Student: The target is a DUF3775 domain-containing protein from Hyphomicrobiales.

Target sequence: MLQDHDDDPVREELGSLISELSVDEQIDLVALTWLGRDDGRAADWDDVREQATYAHNRHTADYLCGNPLLDDHLEAGLDAIGLSCSG

Starting minibinder: MNEEEEDKKEMLEELLEMFKSFKDKRREVMENPPEEEPPEVRRILLILLSALIIAAIIILRLAKALEDDEETDEKRRERFERYFELLKNL

Predicted structure:
Amino acid sequence: MLQDHDDDPVREELGSLISELSVDEQIDLVALTWLGRDDGRAADWDDVREQATYAHNRHTADYLCGNPLLDDHLEAGLDAIGLSCSG
Amino acid sequence: MNEEEEDKKEMLEELLEMFKSFKDKRREVMENPPEEEPPEVRRILLILLSALIIAAIIILRLAKALEDDEETDEKRRERFERYFELLKNL
């Protein structure tokens, strides 16, 4: 549990970092987390990324910051598309 | 075969190892928190999470560059330099 208060400056720094990424970078992050969360496959990537594109809005950074499993979902998403040194 | 593609594959392998290292370190801090004050521990965990996020973006973009040559080499280089600047400022 990284924070329990609305005015946690540490969480605000993460939100600021994500908000400074391009829209495409933020969409990629969401798509990766969804792919990892839902046990997706590489063949699902284009569809999941399209869904993340339609879902993108001004709250995307807060959405990602509120996911306590963000690191696990990112790892699983990368693995799902073969990015674990398998070539 | 071109050397540019081999350099990118080597860089991708290094980035994947960095991602795993950040994740392992973050897990270790969560399971065996140092005896620092709680705000300092939260800051360490945030920095590692930020590094994981940036590494994931770089990994994905580099892997796409290996499969898709639509972008010029100059645009790719500029993008990756931006990513590494973000990592340095953590």
């Amino acid at each position: 549990m990284l924070q329990d208060h609305d005015d946690d400056p540490v969480r605000e720094e993460l939100g600021s970092l994500i908000s400074e990424l391009s829209v495409d970078e933020q969409i990629d992050l969401v798509a990766l987390t969804w792919l990892g969360r839902d046990d997706g496959r590489a063949a699902d990537w284009d569809d999941v990324r399209e869904q993340a594109t339609y879902a993108h809005n001004r709250h995307t950074a807060d959405y990602l910051c509120g996911n306590p499993l963000l690191d696990d979902h990112l790892e699983a998403g990368l693995d799902a598309i073969g990015l674990s040194c398998s070539g | 075969m071109n050397e540019e593609e081999e350099d990118k594959k080597e860089m991708l392998e290094e980035l994947l190892e960095m991602f795993k290292s950040f994740k392992d370190k973050r897990r270790e801090v969560m399971e065996n928190p140092p005896e620092e004050e709680p705000p300092e521990v939260r800051r360490i965990l945030l920095i590692l999470l930020s590094a994981l996020i940036i590494a994931a973006i770089i990994i994905l973009r580099l892997a796409k560059a290996l499969e898709d040559d639509e972008e010029t080499d100059e645009k790719r280089r500029e993008r990756f330099e931006r990513y590494f600047e973000l990592l340095k400022n953590l």

All structures and binding outcomes here are computed predictions, not measurements. What does the first trial, L52R in the binder's helix 2, do?

Tutor: Predicted binding is weaker. Leu52 only grazes target Asp71, while arginine forms salt bridges with target Asp71 and Glu75. However, binder Phe19 and Lys23 lose packing, so it may crowd its neighbours.

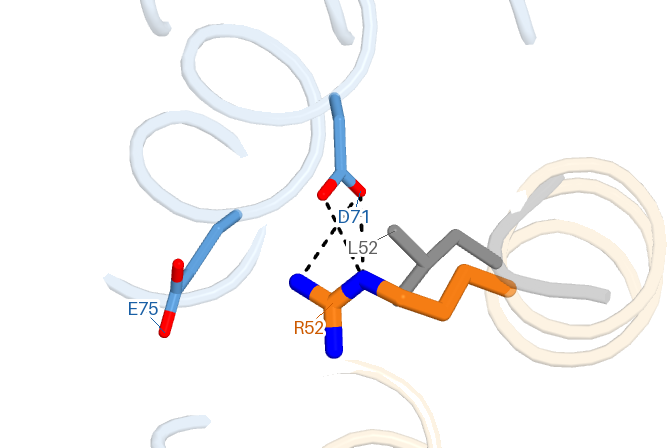
L52R with target Asp71 and Glu75; the old side chain is gray, the new one orange and target residues blue. Here and below, any dashes link polar atoms that lie close in one sampled model; only those that persist from model to model count as bonds in the text.

Student: What about R43E, in the same helix?

Tutor: Predicted binding is about the same. The salt bridge to target Glu13 gives way to a faint contact with target Val10, suggesting that bridge is dispensable.

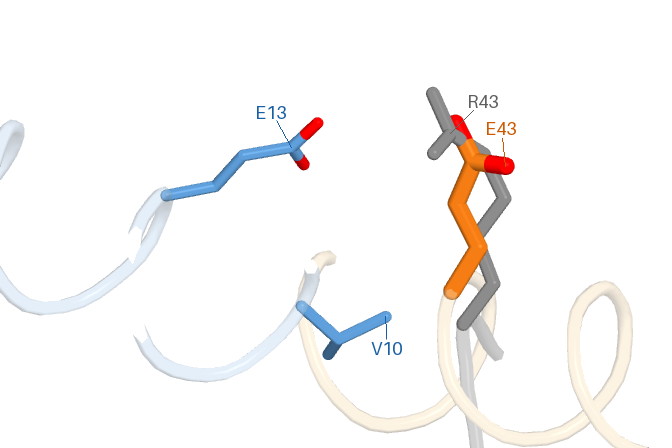
R43E with target Val10 and Glu13.

Student: And A56V, further along?

Tutor: No real change is predicted. Valine packs against target Leu29 and Leu74, whereas alanine hardly reaches the target. Binder Leu49 and Ile59 lose contacts, perhaps cancelling the benefit.

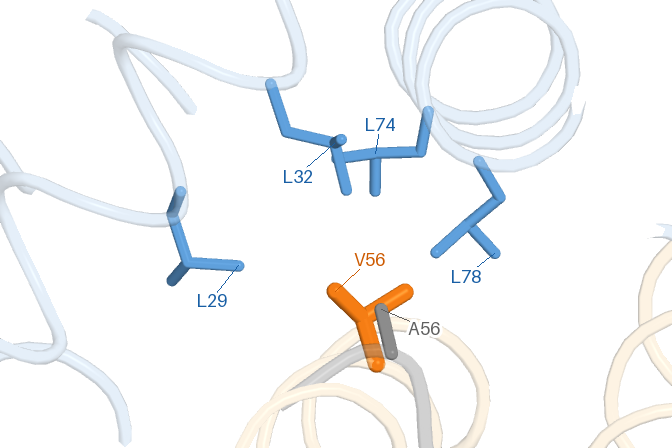
A56V among target Leu29, Leu32, Leu74 and Leu78.

Student: How does L49H, also in helix 2, fare?

Tutor: It brings a large predicted loss. Leucine rests against target Leu70 and Asp71, while histidine sits against target Leu14 and Leu70. Its polar ring may be buried there without a hydrogen bond to compensate.

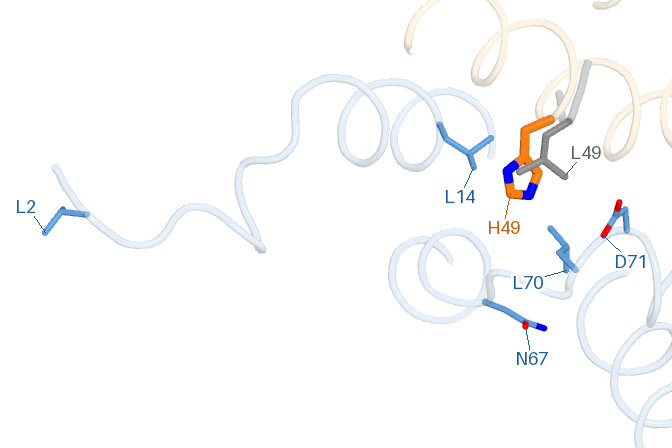
L49H with target Leu14, Leu70 and Asp71.

Student: What does R43N do?

Tutor: Predicted binding holds level. Asparagine trades the salt bridge with target Glu13 for packing against target Val10, so again the positive charge seems unnecessary. The starting design remains the baseline.

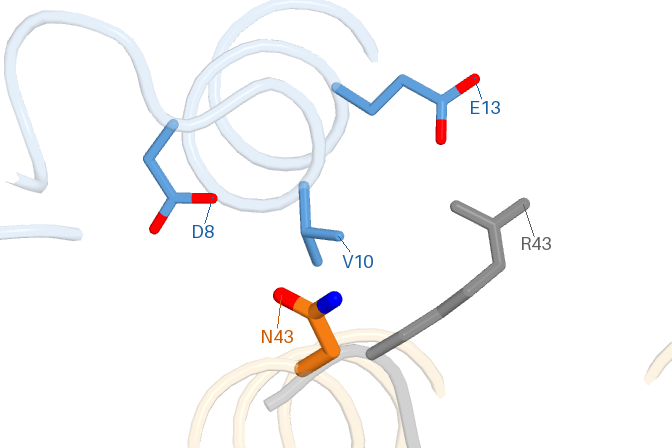
R43N near target Asp8, Val10 and Glu13.

Student: And L49N?

Tutor: This is a predicted gain, and it becomes the baseline. Asparagine keeps leucine's contact with target Leu70, leaves Asp71 and hydrogen bonds to the backbone of target Cys65. The binder shifts, and its Arg26 bonds to the backbone of target Pro68. The small amide plausibly finds a polar partner that histidine's ring cannot.

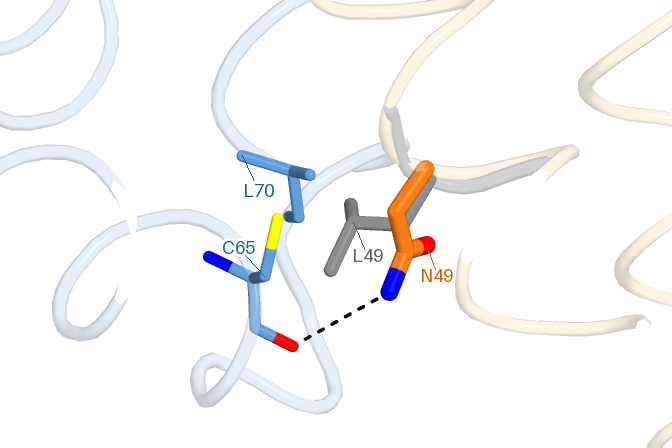
L49N with target Cys65 and Leu70, the old binder laid onto the new pose.

Student: What happens with I53G, a helical turn away?

Tutor: Predicted binding is stronger, so the baseline now carries L49N/I53G. Isoleucine packs against target Leu29, Leu64 and Leu70, while glycine makes only glancing contacts. Yet binder Asn49 and Ser50 gain hydrogen bonds to the target backbone at Asn67 and Leu14, respectively, and binder Ile54 reaches target Leu21. Removing the side chain may let the helix settle closer, outweighing the salt bridges lost elsewhere.

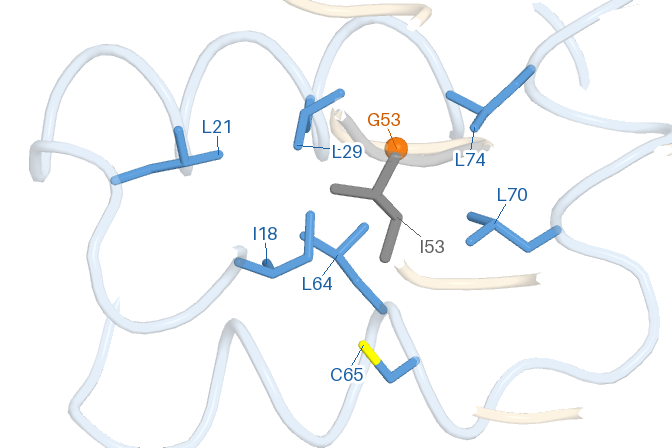
I53G among target Ile18, Leu29, Leu64, Leu70 and Leu74.

Student: What does L52R do on this baseline?

Tutor: Predicted binding is far weaker. Leu52 now lies against target Asp71, and with arginine the binder cannot be placed reliably. There may be too little room, but there are no dependable contacts to confirm that.

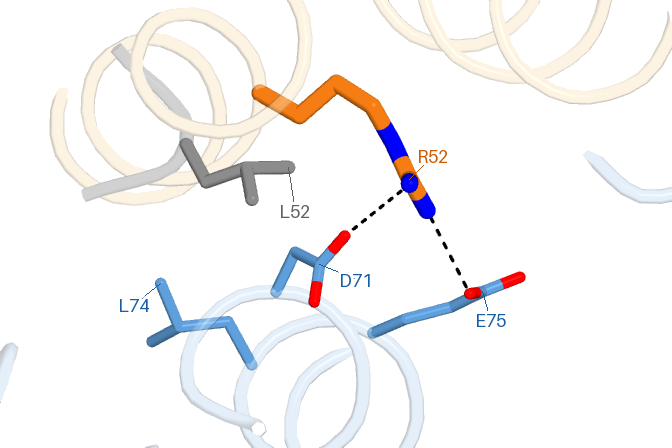
L52R with target Asp71, Leu74 and Glu75.

Student: How about S50D in helix 2?

Tutor: The predicted loss is large. Serine's hydrogen bond to the backbone of target Leu14 gives way to packing against target Leu14 and Ile18, and binder Asn49 loses its bond to target Asn67. The short aspartate probably holds its charge against a greasy surface without a partner.

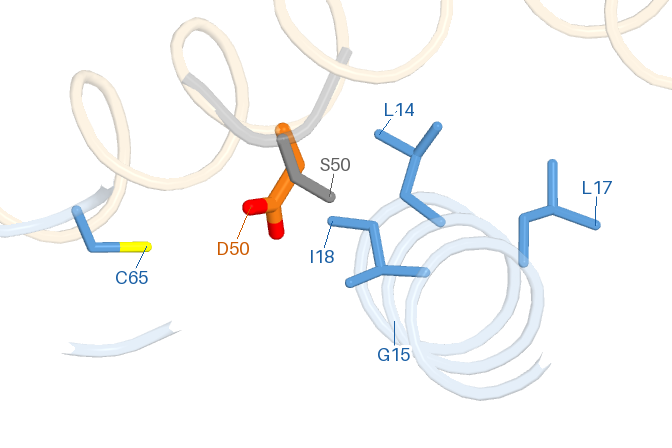
S50D with target Leu14 and Ile18.

Student: And R26K, in helix 1?

Tutor: It makes little predicted difference. Lysine preserves arginine's hydrogen bond to the backbone of target Pro68 and adds a salt bridge to target Asp71, with no evident benefit. Arg26 stays.

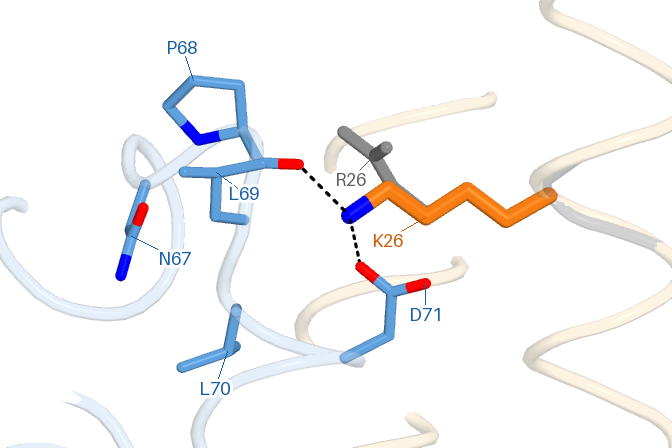
R26K beside target Pro68 and Asp71.

Student: What about S21E, in that same helix?

Tutor: Predicted binding is essentially unchanged, which fits a position where neither serine nor glutamate keeps in contact with the target.

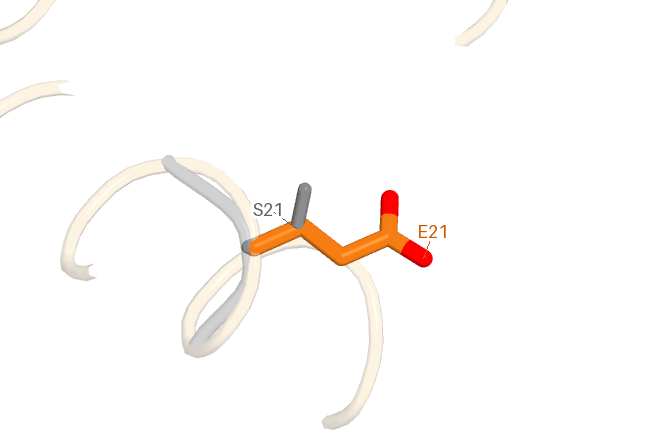
S21E, with no target residue close enough to draw.

Student: How does nearby K25M turn out?

Tutor: It gives a predicted loss. Lysine brushes target Met1, while methionine makes no lasting contact. The binder shifts, and its Ile47, Leu48 and Ile54 lose packing. The local contacts do not explain that movement.

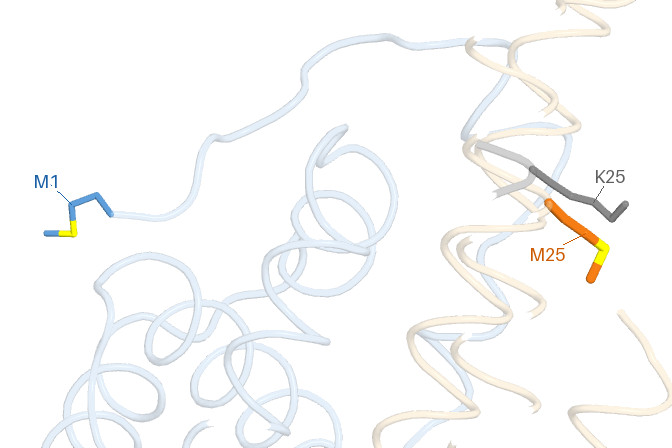
K25M near target Met1.

Student: And K25E?

Tutor: The prediction is level with the baseline. Glutamate turns lysine's light touch into packing against target Met1 and hydrogen bonds to the backbone of target Met1 and Leu2. A positive charge seems unnecessary here, but the mutation is not kept.

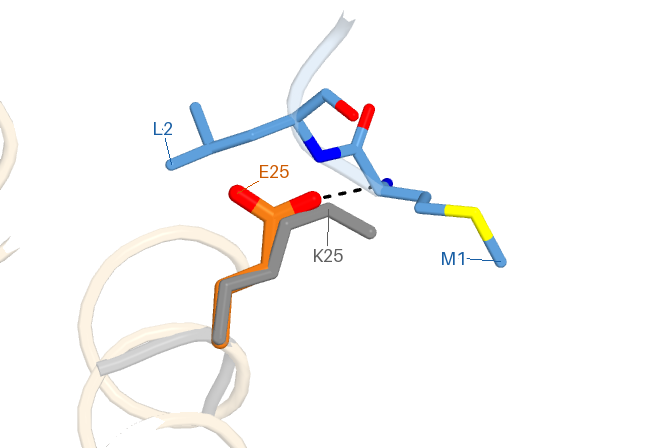
K25E with target Met1 and Leu2.

Student: What does L90F do at the binder's C-terminus?

Tutor: Predicted binding stays about the same. Leucine lies against target Leu2, Val10 and Leu14, and phenylalanine covers a similar patch of target Val10, Arg11 and Leu14. Leu90 stays.

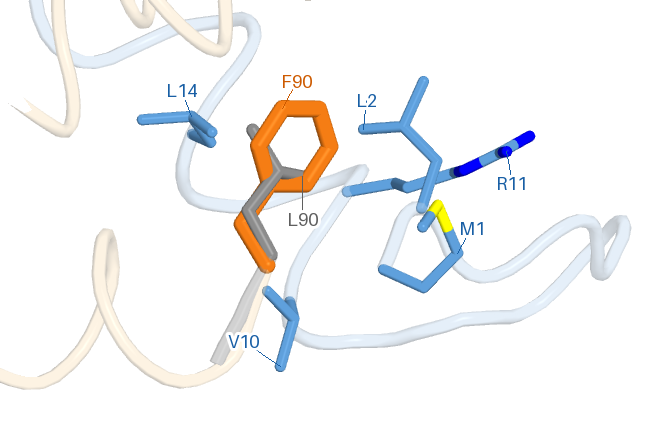
L90F with target Leu2, Val10, Arg11 and Leu14.

Student: What about S50E?

Tutor: There is no clear predicted change, so Ser50 stays. In place of serine's bond to target Leu14, glutamate packs broadly and hydrogen bonds to the backbone of target Leu17 and Ile18. Its extra length may let the carboxylate reach partners that aspartate misses.

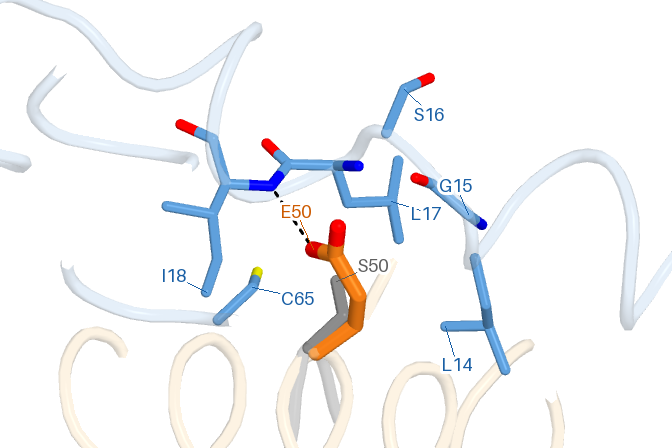
S50E with target Leu14, Leu17, Ile18 and Cys65.

Student: And L90A?

Tutor: Predicted binding is weaker. Alanine only skims target Met1, Val10 and Leu14, giving up leucine's packing. Since phenylalanine is tolerated, this patch seems to need hydrophobic bulk.

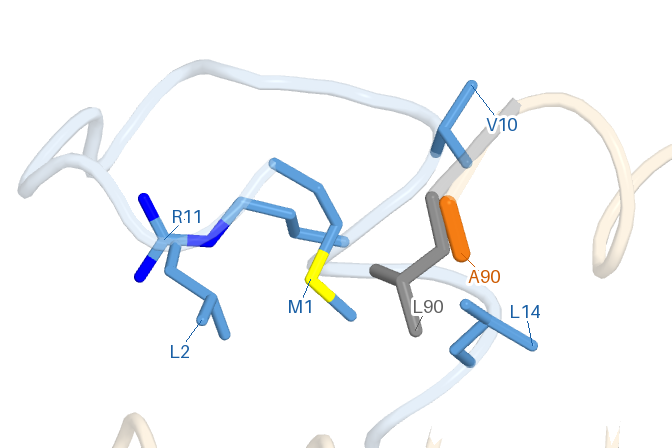
L90A with target Met1, Leu2, Val10 and Leu14.

Student: How does R61I in helix 2 fare?

Tutor: A large loss is predicted. Arginine forms a salt bridge with target Asp28, despite the like charge of target Arg49 nearby, whereas isoleucine scarcely reaches target Glu25. Binder Arg76 and Phe80 also lose their contacts with that glutamate, so Arg61 may anchor the binder at this acidic patch.

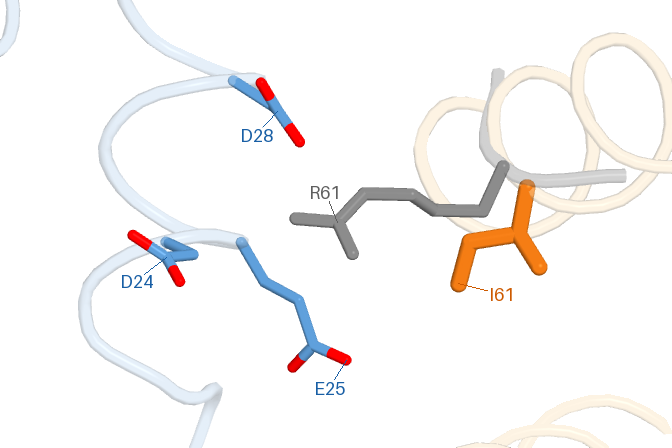
R61I with target Asp24, Glu25 and Asp28.

Student: Which design is best overall?

Tutor: L49N/I53G, which has a confidently modelled interface and stronger predicted binding than the start.

Its sequence: MNEEEEDKKEMLEELLEMFKSFKDKRREVMENPPEEEPPEVRRILLILNSALGIAAIIILRLAKALEDDEETDEKRRERFERYFELLKNL

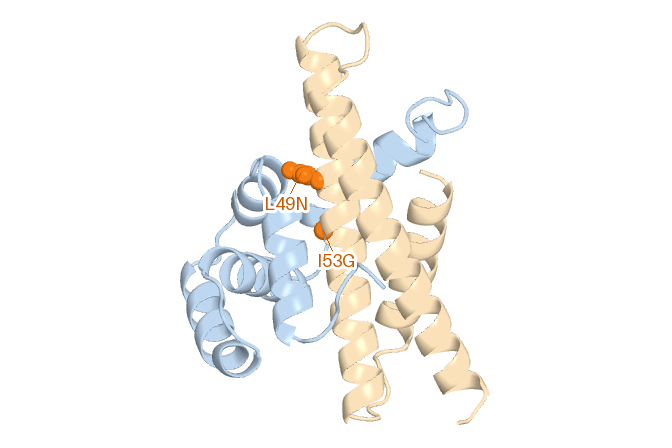
The final complex, with the target pale blue, the binder pale orange and the L49N/I53G changes as orange spheres.

Student: So what does this target want from a binder?

Tutor: The predictions favor a helix 2 that fits closely and hydrogen bonds to the target backbone, with asparagine at binder position 49, glycine at 53, and serine or glutamate at 50. They also favor leucine at 52, arginine at 61 facing target Asp28, and a large hydrophobic residue at 90.

Around these, binder Phe19, Ile54, Ile57, Ile59 and Leu60 cover largely hydrophobic target surface, and binder Lys23 pairs with target Asp72 and Glu75, though no trial mutates them. Binder positions 21 and 43 appear tolerant.

The predictions disfavor histidine at binder position 49, aspartate at 50, arginine at 52, isoleucine at 61, methionine at 25 and alanine at 90. On the whole, they reward a close fit with satisfied polar groups more than extra salt bridges.